Side-chain replacements in a minibinder against a Halobacteriales N-acetyltransferase

The target was an N-acetyltransferase from Halobacteriales, possibly a single domain of the full protein. Its binding site comprised two helical segments and neighbouring loops, with several acidic side chains.

Target sequence: MRLRPVRESDREPIIDLHRAAIRSAGSDPDDVPGNEDLETPVESYRDIGGELLVLEADGGIVAMGGYKPRESGVELLRMAVAPDAQGEGYGSRLIGALEARASEAGYERVVLETAARQTQAMAFYPSRGYAETERRTEGSYEVVRFEKSLD

Starting sequence of the 64-residue binder: SMLSAEELGKLVEEAIKKIGGKNELAIKQLEKLFKEFVENKNNRKKQRRIHRRLMVQLKRWLGL

On the target, Glu43, Arg46, Asp47 and Ile48 lay in one helical segment and Ser103 to Ala105 in the other, while loops supplied Gly49, Glu71 and Gly106 to Glu108. The binder faced this surface mainly with helix 3. All structures and binding effects were computed, and would need confirming by experiment. Each design was compared with its parent, the best design up to that point, and all replacements were in the binder.

The bottom line on p.Asn23Ser was poorer predicted binding. From a binder loop, Asn23 had hydrogen-bonded to target Asp47 and the backbone of Glu43. The shorter serine only grazed Asp47, suggesting that it lacked the necessary reach. The salt bridge from binder Lys32 to target Glu71 also disappeared.

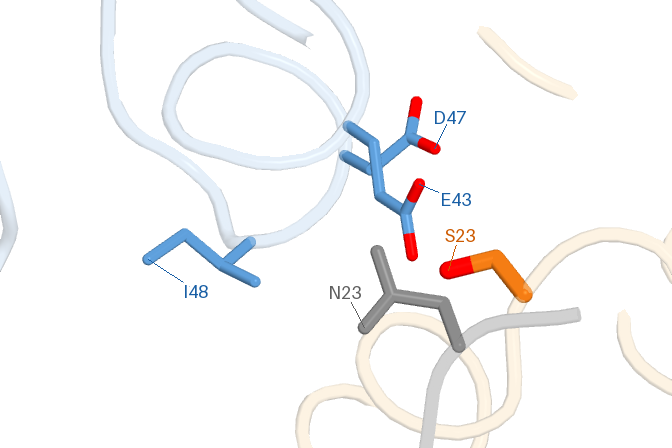
The p.Asn23Ser replacement, with the old side chain in gray, the new one in orange, and target Glu43, Asp47 and Ile48 in blue. In every panel, a dashed line is a polar contact in that particular model; the text goes by what most predictions agree on, which may be fewer bonds.

The p.Gln29Arg/p.Arg53Lys mutant was expected to bind far less avidly than the parent. Gln29 in helix 2 had only brushed the target, whereas Arg53 in helix 3 had hydrogen-bonded to the backbones of target Ala105 and Gly106 and rested against Tyr107. The mutant could not be placed reliably, and this design alone could not separate the two effects.

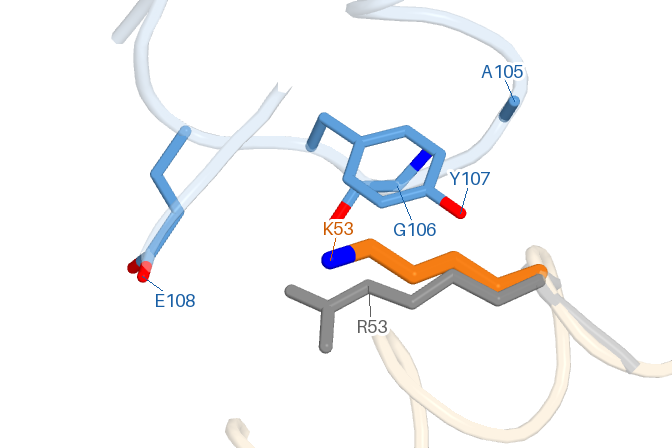
The p.Arg53Lys replacement laid onto the parent's pose, beside target Ala105 to Glu108.

Next, p.Arg52Lys was made, with essentially no change in predicted binding. Lysine kept this helix 3 position against target Gly106 but gave up the hydrogen bond to the Glu104 backbone, which therefore appeared dispensable. The parent was retained.

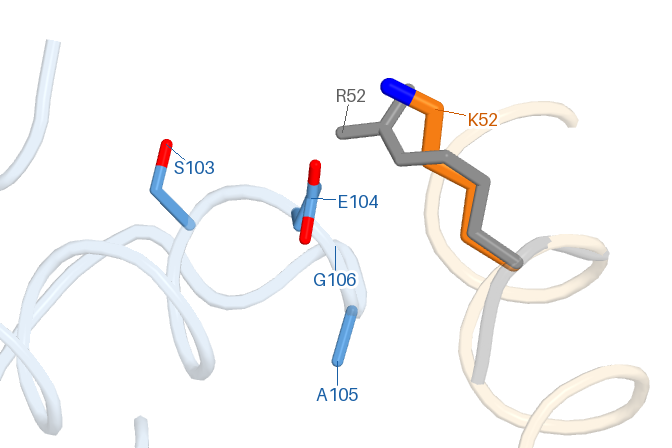
The p.Arg52Lys replacement with target Ser103 to Gly106.

The binder with p.Arg53Thr was a weaker predicted hit than the parent. Threonine still met target Ala105 and Tyr107, but it no longer touched or hydrogen-bonded to Gly106, and binder Gln57 lost contacts with target Asp47 and Ile48. A short, branched side chain probably could not follow the target loop as arginine had.

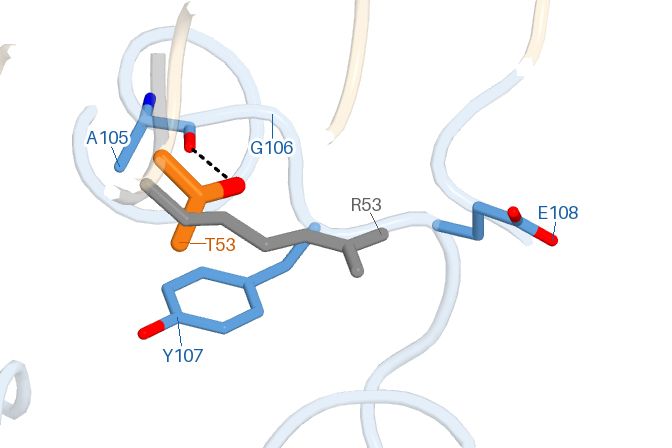
The p.Arg53Thr replacement with target Ala105 to Glu108.

For p.Arg60Ser, the result was much poorer predicted binding. Arg60, late in helix 3, had lain against target Arg46 despite their like charges, hydrogen-bonded to the Arg46 and Gly50 backbones, and formed a salt bridge with Glu51. No dependable complex emerged with serine, which was presumably too small to span these partners.

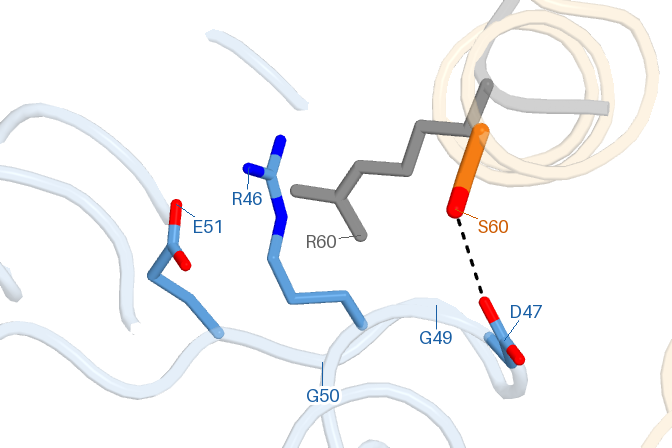
The p.Arg60Ser replacement with target Arg46, Asp47, Gly49, Gly50 and Glu51.

The p.Arg49Trp mutant was predicted to bind less avidly than the parent. Tryptophan preserved this helix 3 position's packing against target Gly106 and Glu108 but could not form the salt bridge with Glu108. Aromatic bulk seemed a poor substitute for a complementary charge.

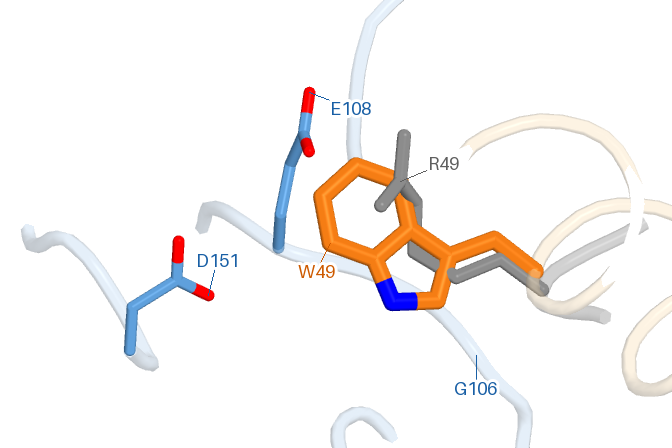
The p.Arg49Trp replacement with target Gly106, Glu108 and Asp151.

The replacement p.Gln57Ile was introduced, and predicted binding improved. In helix 3, Gln57 had contacted target Ile48 and Gly49 and hydrogen-bonded to the Asp47 backbone. Isoleucine kept the packing without that bond, and binder Val56 now also reached target Gly49. A nonpolar side chain probably suited this patch well enough to outweigh the lost bond and another from binder Asn23 to target Asp47. This design became the parent.

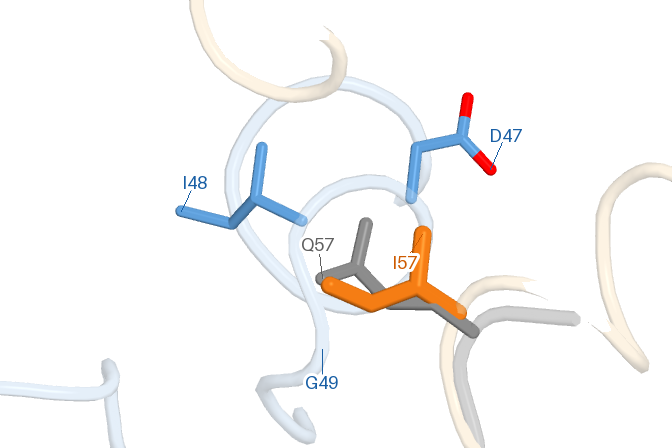
The p.Gln57Ile replacement with target Asp47, Ile48 and Gly49.

The verdict on p.Gln29Val/p.Arg49Asn was much poorer computed binding. In the parent, Gln29 skimmed target Ile48, Pro69 and Tyr107, and Arg49 formed salt bridges with target Glu108 and Asp151. Removing that charge may have contributed, but the mutant's binding mode was uncertain and neither replacement was isolated.

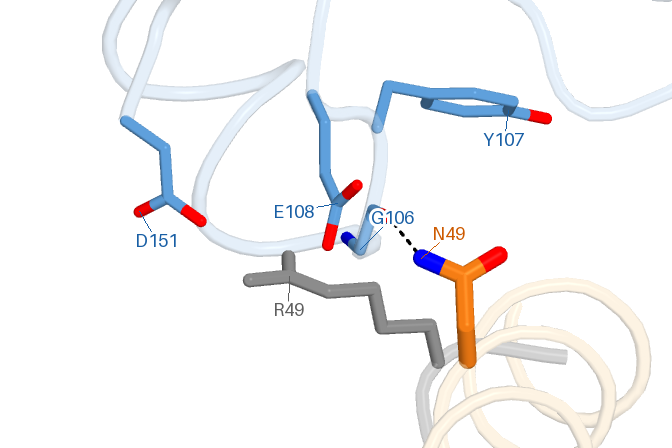
The p.Arg49Asn replacement with target Gly106, Tyr107, Glu108 and Asp151.

The p.Leu25Lys/p.Arg49Asn mutant was expected to bind less avidly than the parent. Position 25 in helix 2 remained at the fringe of target Ile48. Asn49 still lay against target Gly106, but offered Glu108 a hydrogen bond in place of the former salt bridges. This again suggested a preference for positive charge at position 49, although an effect of Lys25 could not be excluded.

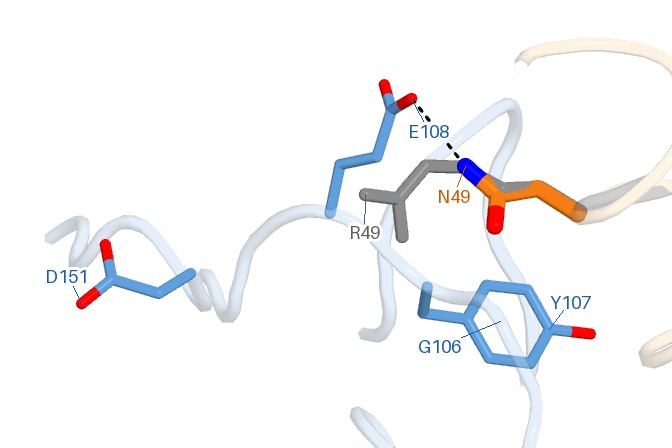
The p.Arg49Asn replacement beside target Gly106 to Glu108 and Asp151.

When p.Gly63Lys was made, predicted binding stayed about the same. Neither residue made lasting contact with the target from the binder's C-terminal loop, and the replacement was not carried forward.

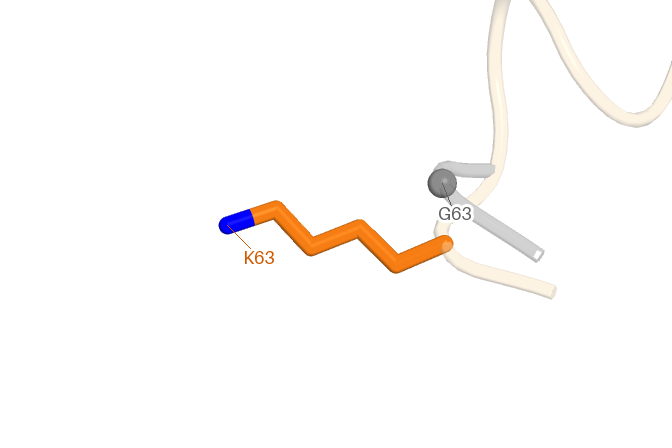
The p.Gly63Lys replacement, with no target residue near enough to draw.

The binder with p.Arg53Val was a far weaker hit in the predictions. Valine lost arginine's contacts with target Ala105, Gly106 and Tyr107 and met Pro69 instead. Binder Arg49 parted from target Glu108, while binder Lys46 paired with target Glu71, suggesting that helix 3 had shifted to a less favorable position.

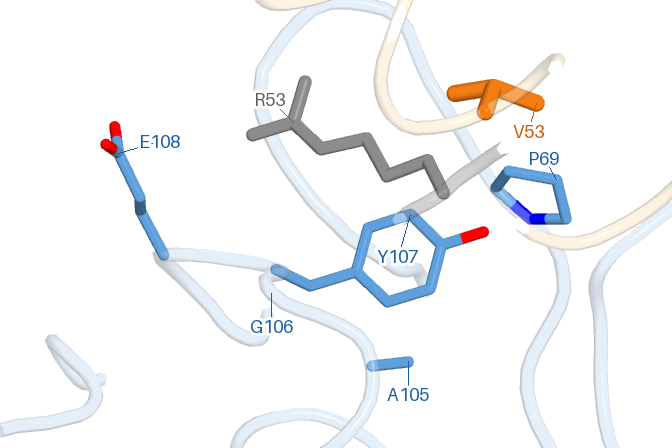
The p.Arg53Val replacement with target Pro69 and Ala105 to Glu108.

The bottom line on p.Val56Ile was much poorer modelled binding. Both side chains sat against target Gly49 and Ala105, so the local contacts did not explain the size of the decline. However, binder Arg52 and Arg53 lost their packing against target Gly106. The extra carbon may have propped helix 3 away from a closely fitting surface.

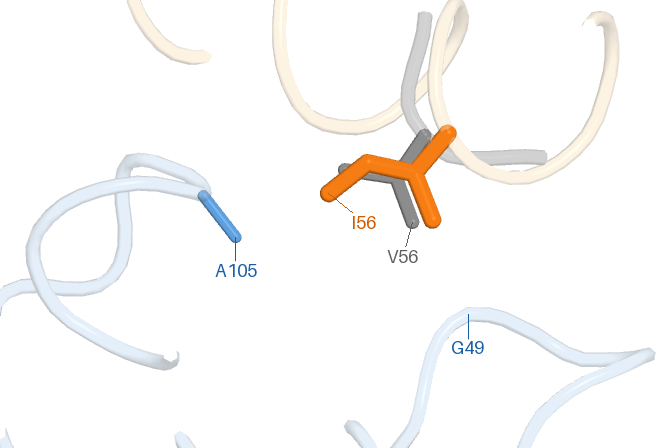
The p.Val56Ile replacement with target Gly49 and Ala105.

The p.Arg53Asn mutant was predicted to bind far less avidly than the parent. It yielded no trustworthy bound arrangement. Although polar, asparagine was probably too short to reproduce arginine's contacts with target Gly106 and Tyr107.

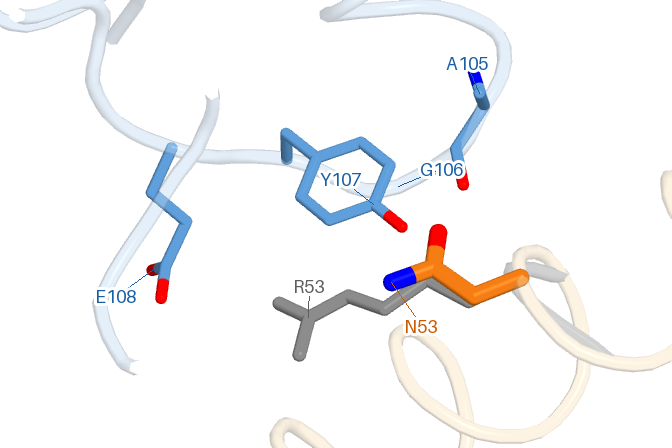
The p.Arg53Asn replacement laid onto the parent's pose, beside target Ala105 to Glu108.

The replacement p.Gln29Arg was then made alone, with little change in predicted binding. Where glutamine had made glancing contact, arginine lay against target Ile48 and Pro69 and hydrogen-bonded to Tyr107 and the Ile48 backbone, while binder Arg52 lost its bond to target Glu104. The added contacts brought no net gain, and the parent was kept. The result also implicated Lys53 in the earlier decline of p.Gln29Arg/p.Arg53Lys, although the parents differed.

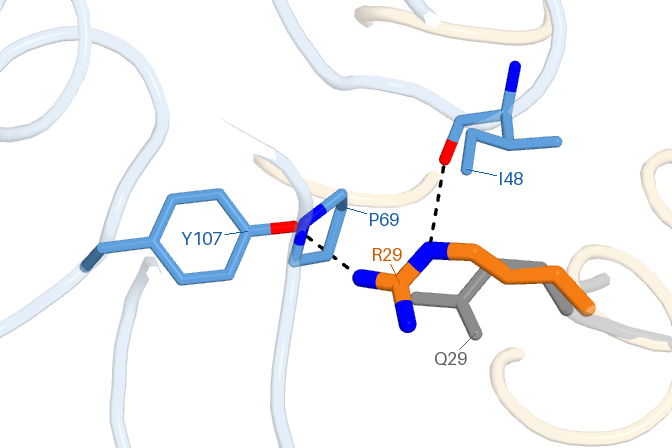
The p.Gln29Arg replacement with target Ile48, Pro69 and Tyr107.

The binder with p.Arg53Glu/p.Ile57Met was a far weaker predicted hit. It altered both the residue lining target Ala105 to Tyr107 and the one covering Ile48 and Gly49, and its position on the target was unresolved. Glutamate would plausibly be unwelcome near backbone carbonyls and acidic residues, but methionine's share of the effect was unknown.

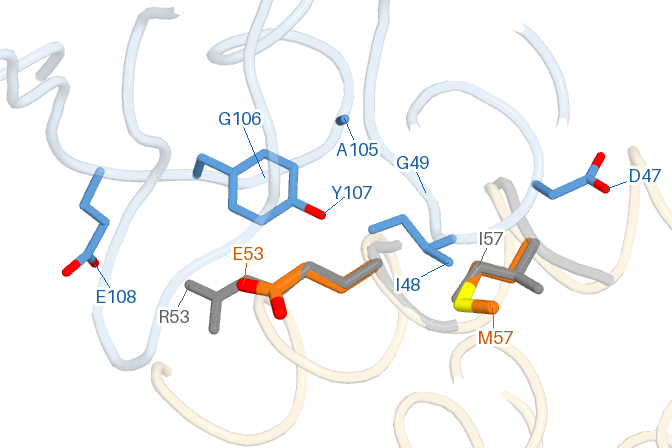
The p.Arg53Glu/p.Ile57Met replacements with target Asp47 to Gly49 and Ala105 to Glu108.

For p.Ala26Ile/p.Gln29Leu, the result was much poorer predicted binding. Both helix 2 positions had lightly touched target Ile48, with Ala26 also near target Asp47. Enlarging the alanine may have crowded the interface, but without a reliable complex or separate replacements the cause remained open.

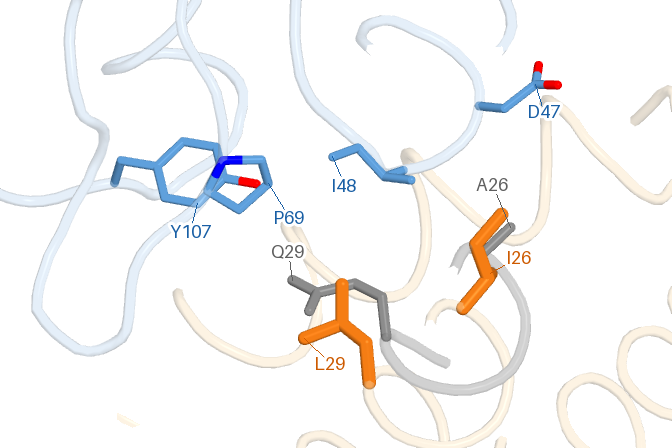
The p.Ala26Ile/p.Gln29Leu replacements with target Asp47, Ile48, Pro69 and Tyr107.

The p.Arg53Gln mutant was expected to bind about as well as the parent. Glutamine reproduced arginine's hydrogen bonds to the target Ala105 and Gly106 backbones and its packing against Gly106 and Tyr107. Position 53 thus seemed to need reach and a suitably shaped hydrogen-bond donor more than a positive charge. The parent, with Arg53, was retained.

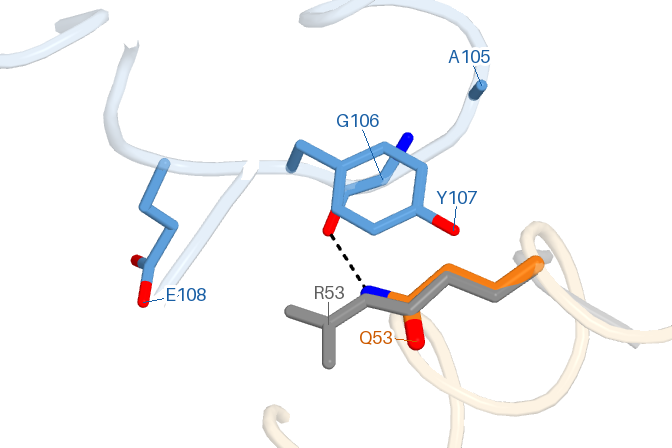
The p.Arg53Gln replacement with target Ala105 to Glu108.

The pair p.Gln29Ile/p.Glu36Gln was introduced, and computed binding improved. Ile29 turned a marginal contact with target Ile48 into packing, and binder Leu25 closed onto the same residue. Position 36, also in helix 2, had no persistent target contact before or after. Better nonpolar burial of Ile48 and reduced negative charge were both plausible causes, and this design did not distinguish them. It became the parent.

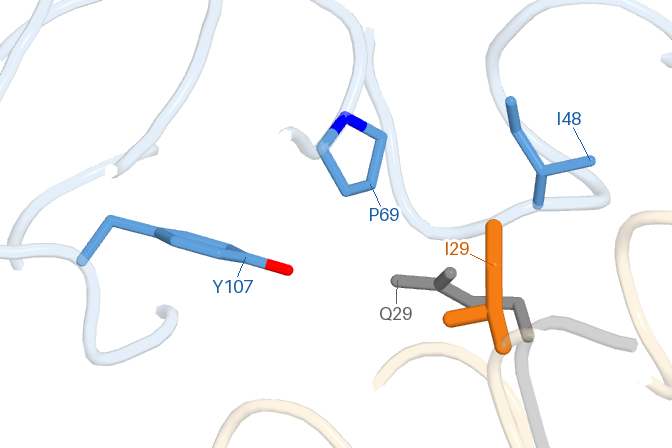
The p.Gln29Ile replacement with target Ile48, Pro69 and Tyr107.

The binder with p.Glu31Lys was a stronger predicted hit than the parent. Neither residue at this helix 2 position engaged the target steadily, so contacts did not explain the gain. Reversing the charge may have improved long-range attraction to the acidic target. The replacement was kept.

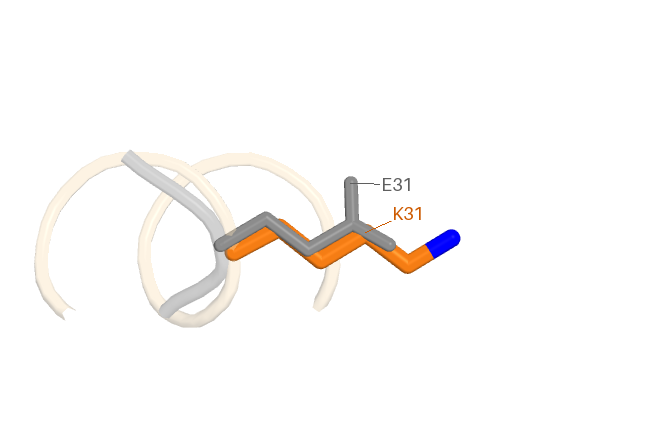
The p.Glu31Lys replacement, with no target residue near enough to draw.

The best design overall was p.Gln29Ile/p.Glu31Lys/p.Glu36Gln/p.Gln57Ile. It was predicted to bind far better than the starting binder, and its interface was modelled with confidence.

Final sequence: SMLSAEELGKLVEEAIKKIGGKNELAIKILKKLFKQFVENKNNRKKQRRIHRRLMVILKRWLGL

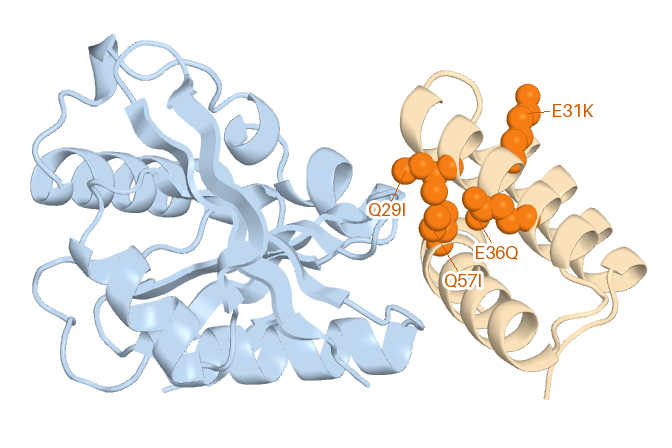
The whole final complex, with the target in pale blue, the binder in pale orange and the side chains that differ from the start as orange spheres.

Taken together, the predictions favored a binder that surrounded target Ile48 with nonpolar side chains, here Leu25, Ala26, Ile29 and Ile57, and held a compact Val56 against target Gly49 and Ala105. Long polar residues in helix 3 carried much of the remaining interface: arginine at 49 beside target Glu108, arginine or glutamine at 53 along target Ala105 to Tyr107, and arginine at 60 against target Arg46, although its salt bridge to Glu51 was absent from the final model. Asparagine was preferred to serine at binder position 23, position 52 accepted arginine or lysine, and added positive charge was favored at 31 but made little difference at 63. The predictions argued against short side chains at 53 or 60, an isoleucine's extra bulk at 56, loss of the charge at 49, and the combination of isoleucine at 26 with leucine at 29.